Interviewer: How does a binder grip a surface that mixes greasy side chains with acidic ones, covering the first without stranding the charges of the second? That is the problem on this Dabb family protein from a Planctomycetota bacterium, and our binder is a nanobody.

Target: MSLEPFHHIVLFRVREGITLERVRRAREALAALVETLPGVRDFTVTENIAKEHDGYKLALISSFEDKRAYDIFARHPESMAVLEEFMSEVAEDHLVVQGSGS

Starting nanobody: QVQLVESGGGLVQPGGSLRLSCAASGFISSNTVMGWYRQAPGKQRELVARFYGEGYTYYADSVKGRFTISGDNAKNTVYLQMNSLKPEDTAVYYCNAREPEDVFSKDSTNYWGQGTQVTVSS

Backbone model:
Amino acid sequence: MSLEPFHHIVLFRVREGITLERVRRAREALAALVETLPGVRDFTVTENIAKEHDGYKLALISSFEDKRAYDIFARHPESMAVLEEFMSEVAEDHLVVQGSGS
Amino acid sequence: QVQLVESGGGLVQPGGSLRLSCAASGFISSNTVMGWYRQAPGKQRELVARFYGEGYTYYADSVKGRFTISGDNAKNTVYLQMNSLKPEDTAVYYCNAREPEDVFSKDSTNYWGQGTQVTVSS
């Protein structure tokens, strides 16, 4: 019934001293995973190049066919392991934006 | 109501091994992840290892290569094999079960065991 994509965006503040290599490993693991998952439309982890970013230097920008596709991703054991390590060791904090719509 | 029952702690010499077990009773959702924390006297409780599923685990740097976490989903049980134990591993080890809505949730339900003492001394 729903034809609207589900959008999921996360902005991260990164702890001091964290290398781009550490971030790249997490990005690559997530990218490989999402290629095997159903309903992922777009999935990108990118540097925030805006001059005024209030410390939010990194963004996960993604969209899914619907909320169920998002839930499969967000609850997948590999997603949870990679992101838990990222949240505990790399991210200082994060802000989630979610919505449905074109 | 969820209860966590821990076992396997004790006194061991440096270089020795111990295996901790934790079984959850009561209803556990499929989103629940189990793991181990530890707390030494005067220190903050720290995450040691967490089990997300077969082949998907987390380890603190201080225990990588020495500790192995595993799980048995049929029994709602998680194990921590601790090898090459050092005096600095001395702590109360707590089993934890965390039930978030998803990996990005800041709100989650946490269940804790009573703790089991691990002491590494000659």

Designer: The site spans helices and neighboring strands. Every structure and outcome here is computed, with nothing measured at the bench. Numbering is sequential along each chain, without an antibody scheme. Swaps are always in the binder, and each step is compared with the baseline, the best design so far.

Interviewer: We begin in CDR3, with proline in place of Arg98 and aspartate in place of Glu101. What do the originals touch?

Designer: Arg98 forms a salt bridge with target Glu84, and Glu101 makes a backbone hydrogen bond to target Arg75. The pair comes out behind in the prediction, with no reliable placement. Proline removes a charge and restricts the backbone, either of which might matter.

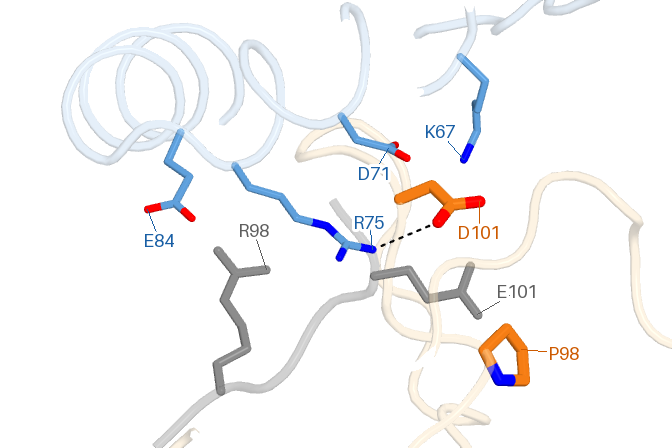
Proline at 98 and aspartate at 101 near target Arg75 and Glu84, with old side chains gray, new ones orange and target residues blue. Throughout, dashed lines are the polar contacts of just the one model drawn; only those that persist from model to model count as bonds in the text.

Interviewer: Arg50, in CDR2, also pairs with target Glu84. What about tyrosine in place of Arg50?

Designer: Predicted binding is weaker, and the docking becomes uncertain. A neutral ring cannot form that salt bridge, which is the likely cost.

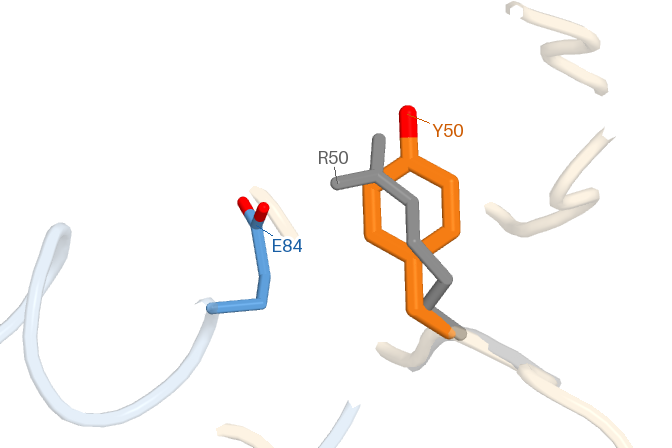
Tyrosine at 50 near target Glu84, overlaid on the baseline pose.

Interviewer: And serine in place of Asn31, in CDR1, with alanine in place of Lys106, in CDR3?

Designer: Asn31 grazes target Arg75, while Lys106 rests against target His94. This step falls behind in the prediction and yields no dependable arrangement. Alanine may be too short to reach His94, though serine could contribute to the loss.

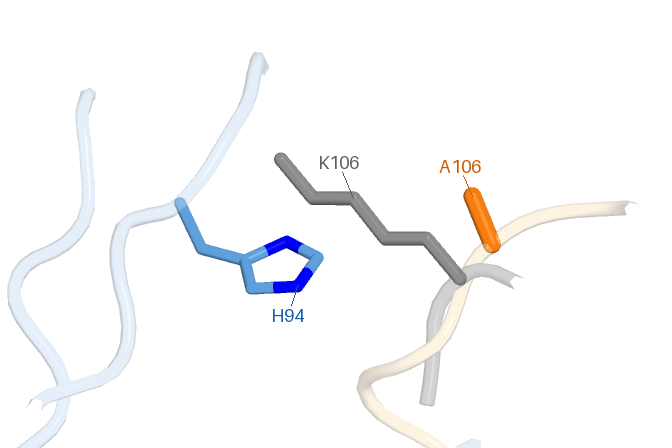
Alanine at 106 beside target His94.

Interviewer: Take isoleucine in place of Tyr52, with lysine in place of Arg98.

Designer: Tyr52, in CDR2, covers target Pro77, Met80, Ala81 and Glu84, the last being Arg98's partner. The variant is predicted to bind more weakly, its position unresolved. Lysine keeps the charge, so I suspect the missing ring, but the swaps aren't separated.

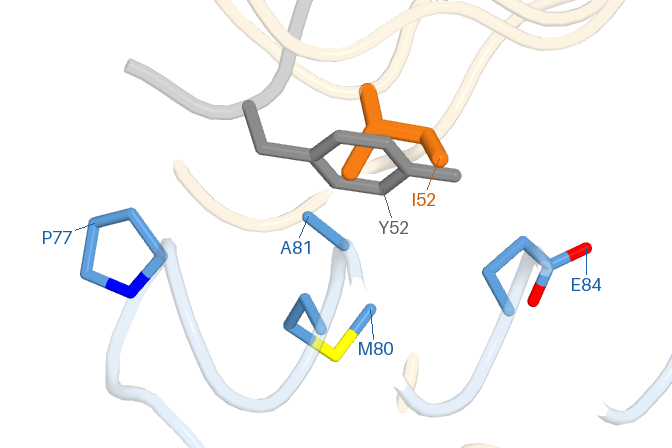
Isoleucine at 52 facing target Pro77, Met80, Ala81 and Glu84.

Interviewer: How about arginine in place of Tyr56 and isoleucine in place of Val103?

Designer: Tyr56, in CDR2, lies against target Pro77 and Glu78; Val103, in CDR3, meets target Met80 and Leu83. The prediction puts this behind, without a clear binding mode. Isoleucine might crowd a snug spot, or arginine might fit poorly beside the proline.

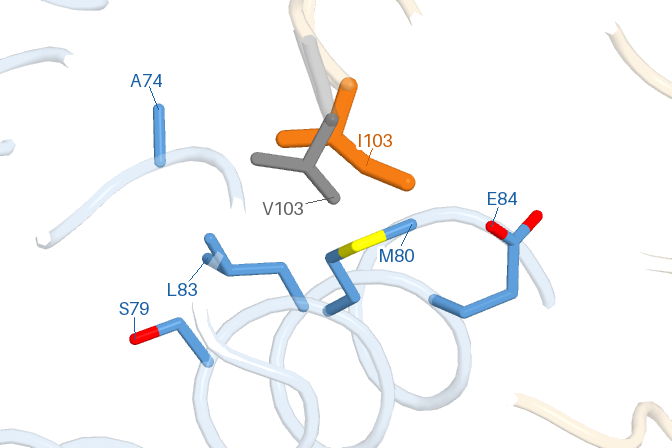
Isoleucine at 103 near target Ala74, Met80 and Leu83.

Interviewer: Suppose we have glutamate in place of Tyr58 and isoleucine in place of Pro100.

Designer: Tyr58, in CDR2, leans on target Glu85 and hydrogen-bonds to target Glu89. Pro100, in CDR3, only brushes target Met80. Together the swaps come out behind, and the predicted complex is unsettled. Placing an acid beside two others plausibly causes repulsion.

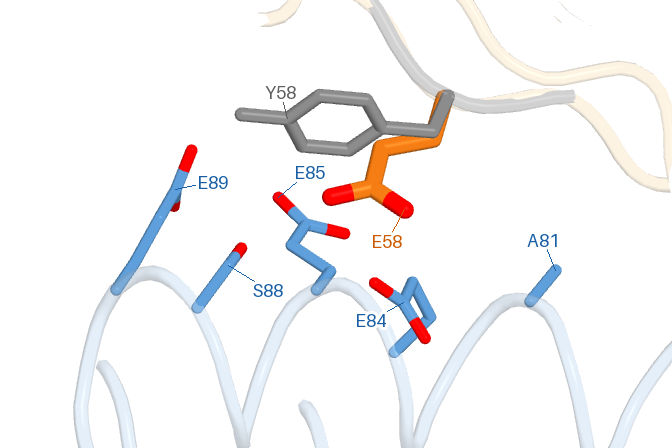
Glutamate at 58 near target Glu85 and Glu89, overlaid on the baseline pose.

Interviewer: What does tyrosine in place of Arg98 do alone?

Designer: It gives up that salt bridge to target Glu84, and predicted binding weakens. No trustworthy placement emerges. In this baseline, Glu84 may need the positive charge that CDR3 supplies, or the ring may fit badly.

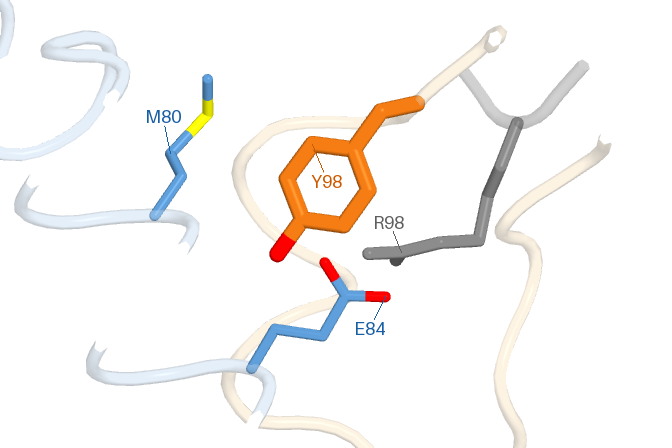
Tyrosine at 98 near target Met80 and Glu84.

Interviewer: Now proline in place of Arg50, with arginine in place of Tyr56.

Designer: The originals hold target Glu84 and the target's Pro77–Glu78 stretch, respectively. This comes out behind in the prediction, with the orientation in doubt. Losing Arg50 is already costly alone, and proline could also distort its strand.

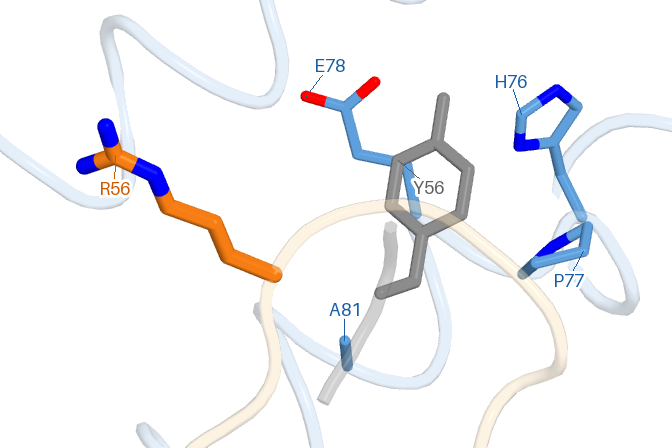
Arginine at 56 near target Pro77 and Glu78, overlaid on the baseline pose.

Interviewer: What of leucine in place of Val33 and histidine in place of Phe104?

Designer: Val33, in CDR1, touches target Met80. Phe104, in CDR3, nestles among target His8, Val10, Phe73, Leu83 and Met87, with a backbone hydrogen bond to target His94. Weaker binding is predicted, and no convincing complex forms. Polar histidine probably suits that greasy pocket poorly, though leucine may share the blame.

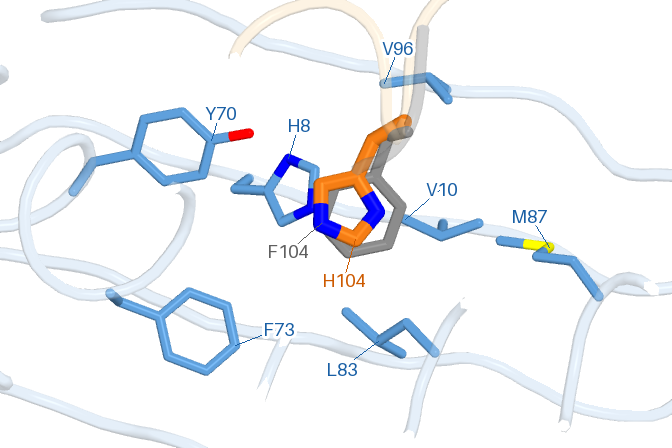
Histidine at 104 among target His8, Val10, Phe73, Leu83 and Met87.

Interviewer: Consider glutamate in place of Val33, with isoleucine in place of Tyr52.

Designer: Both originals touch target Met80, the tyrosine spreading over its neighbors too. The design drops behind in the prediction and cannot be placed with confidence. A charge against methionine and a smaller cover for the helix are both plausible costs.

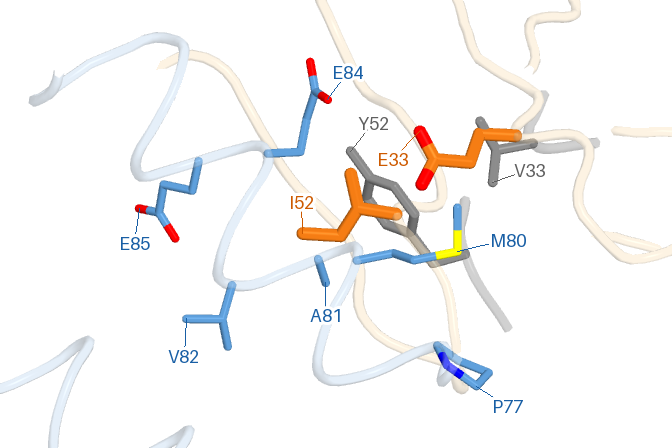
Glutamate at 33 and isoleucine at 52 near target Met80 and Glu84, overlaid on the baseline pose.

Interviewer: And arginine in place of Tyr56, with histidine in place of Tyr58?

Designer: Tyr56 meets target Pro77 and Glu78; Tyr58 meets target Glu85 and Glu89. The pair is predicted to bind more weakly, with no settled geometry. Every variant carrying Arg56 has lost ground, but always alongside another swap, so its role stays unclear.

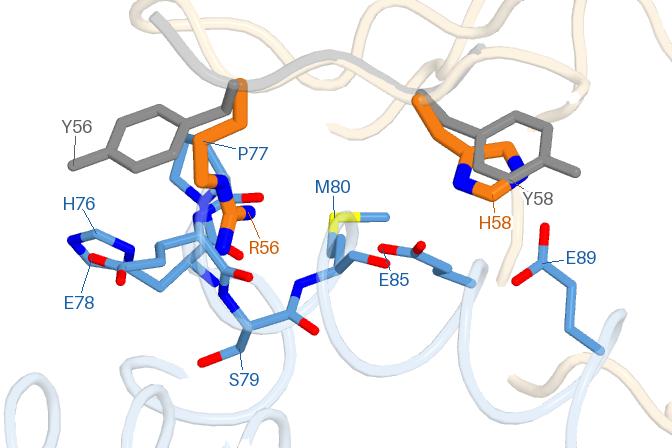
Arginine at 56 and histidine at 58 near target Pro77, Glu78, Glu85 and Glu89, overlaid on the baseline pose.

Interviewer: At those same contacts, what about isoleucine in place of Tyr56 and leucine in place of Tyr58?

Designer: That comes out behind, and the predicted docking is unreliable. Neither side chain can hydrogen-bond, perhaps a drawback along such an acidic edge.

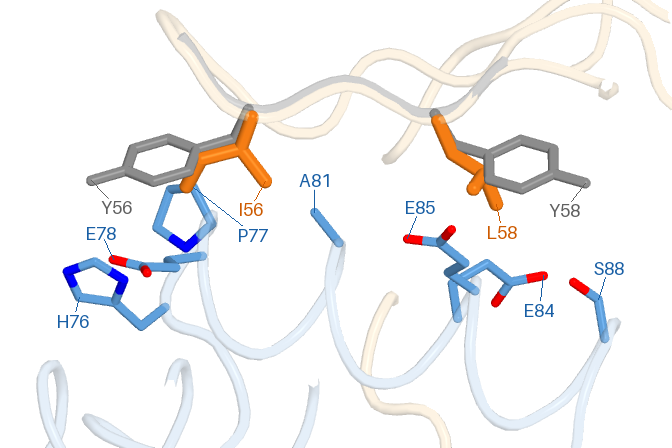
Isoleucine at 56 and leucine at 58 near target Pro77, Glu78 and Glu85, overlaid on the baseline pose.

Interviewer: Then lysine in place of Pro100, the residue that skims target Met80?

Designer: It is predicted to bind far more tightly and becomes the baseline. Lys100 forms a salt bridge with target Glu84. The gain likely comes from turning a marginal contact into a charge pair, though removing proline may also let the loop settle.

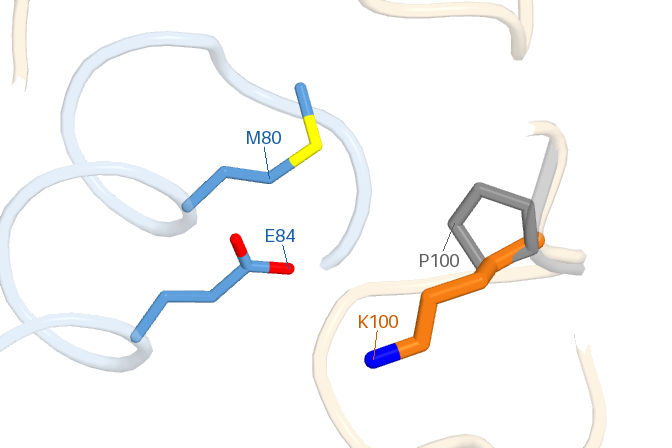
Lysine at 100 near target Met80 and Glu84.

Interviewer: With Lys100 kept, take arginine in place of Tyr58 and isoleucine in place of Asp107.

Designer: Tyr58 now rests on target Glu85, while Asp107, in CDR3, has no lasting contact. The pair comes out ahead in the prediction, and both carry forward. Arg58 hydrogen-bonds to target Ser88; Ile107 makes no regular contact. Binder Phe104 also gains target Leu60 and Tyr70, and binder Asn31 settles against target Arg75. Arginine plausibly suits the acidic surroundings, but neither swap can claim sole credit.

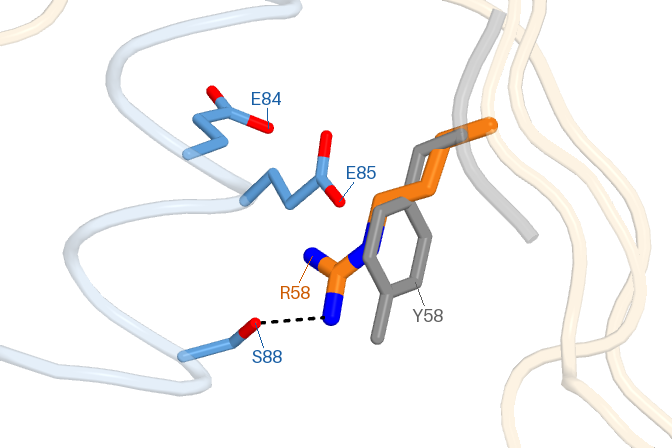
Arginine at 58 near target Glu84, Glu85 and Ser88.

Interviewer: What about isoleucine in place of Thr109?

Designer: That CDR3 threonine has no consistent partner on the target. The prediction is about level, so the baseline stays. Isoleucine finds no partner either, which probably explains the indifference.

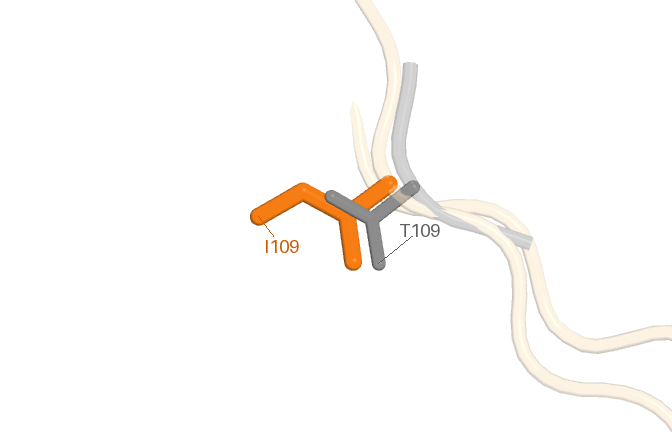
Isoleucine at 109, with no target residue close enough to draw.

Interviewer: Next come glycine in place of Asp102 and valine in place of Phe104.

Designer: Asp102, in CDR3, hydrogen-bonds to target Tyr70 and lies against it and target Ala74. Phe104 fills the greasy pocket. This comes out far behind in the prediction, with no credible placement. Valine probably leaves a cavity, while glycine loses the side-chain contacts and may loosen the loop.

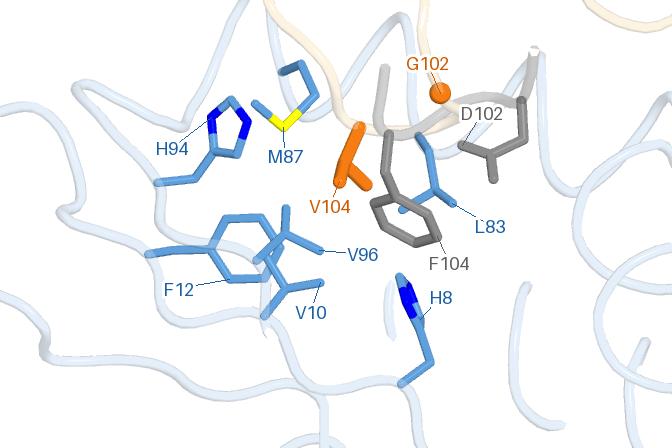
Glycine at 102 and valine at 104, with target His8, Val10, Leu83 and Met87.

Interviewer: And asparagine in place of Tyr56, with glutamate in place of Arg98?

Designer: Tyr56 currently touches target His76, Pro77 and Glu78, and Arg98 still bridges to target Glu84. Tighter binding is predicted, so both swaps enter the baseline. Asn56 keeps Pro77 and Glu78, but Glu98 sits near the like charge of Glu84. Elsewhere, binder Val33 regains target Met80 and binder Phe104 loses target Ala74. These contacts don't readily explain the gain. With binder Arg50 and Lys100 both serving Glu84, Arg98 may have become dispensable.

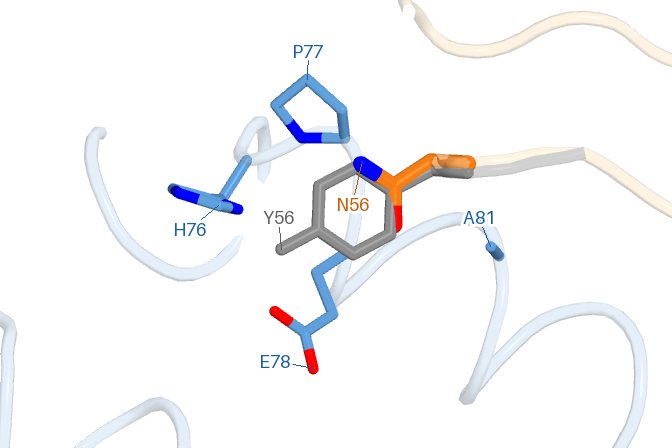
Asparagine at 56 near target His76, Pro77 and Glu78.

Interviewer: How does glycine in place of Tyr52 fare?

Designer: Tyr52 spans target Pro77, Met80, Ala81 and Glu84, and now hydrogen-bonds to that glutamate too. The variant is predicted to bind far more weakly and has no well-defined position. This swap stands alone, supporting the inference that the tyrosine is an anchor.

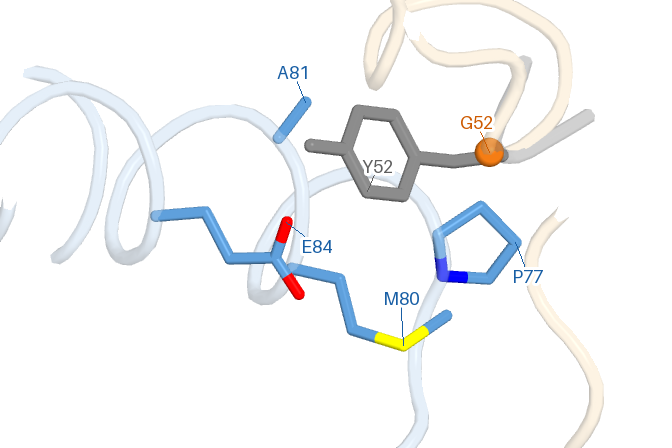
Glycine at 52 facing target Pro77, Met80, Ala81 and Glu84, overlaid on the baseline pose.

Interviewer: What about methionine in place of Val103 and methionine in place of Phe104?

Designer: Val103 touches target Ala74, Met80, Leu83 and Glu84, with a backbone hydrogen bond to Ala74; Phe104 occupies its pocket. The prediction puts the pair far behind. Met103 touches target Phe73, Ala74 and Leu83 but loses that bond. Met104 keeps target Val10, Leu83, Met87 and the His94 bond and reaches Phe12, yet loses His8, Leu60, Tyr70 and Phe73. Binder Arg50 gains packing against target Glu84, but binder Val33, Lys100 and Glu101 lose their holds. Shape apparently matters as well as greasiness.

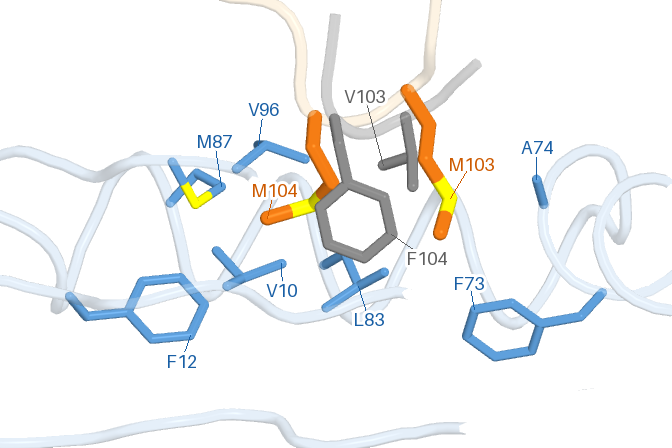
Methionines at 103 and 104 near target Val10, Phe12, Phe73, Leu83 and Met87.

Interviewer: Which design is best overall?

Designer: The one carrying Asn56, Arg58, Glu98, Lys100 and Ile107. It comes out far ahead of the start in the prediction, with a confidently modelled interface.

Final nanobody: QVQLVESGGGLVQPGGSLRLSCAASGFISSNTVMGWYRQAPGKQRELVARFYGEGNTRYADSVKGRFTISGDNAKNTVYLQMNSLKPEDTAVYYCNAEEKEDVFSKISTNYWGQGTQVTVSS

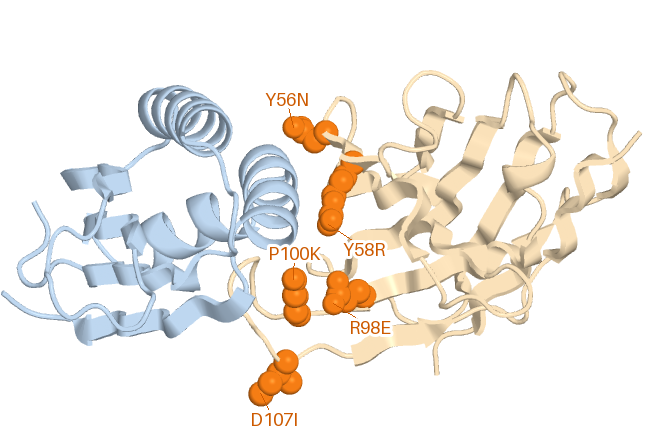
The final complex, with the target pale blue, the binder pale orange and side chains that differ from the start as orange spheres.

Interviewer: So what does this target want from a binder?

Designer: The predictions favor phenylalanine at binder position 104, filling the pocket around target Val10, Phe73, Leu83 and Met87, with compact Val103 beside it and Asp102 bonding to target Tyr70. Those positions change only in paired swaps, so their individual shares are uncertain. Single swaps give firmer support to binder Tyr52 across the helix, and to binder Arg50 and Lys100 as positive partners for target Glu84.

At the edge, the favored design has polar Asn56 and Arg58, while its Lys106 pairs with target Asp93. The predictions argue against stripping the ring from binder position 52, putting smaller, polar or flexible side chains at 103 and 104, or removing positive charge near target Glu84 without another source in place.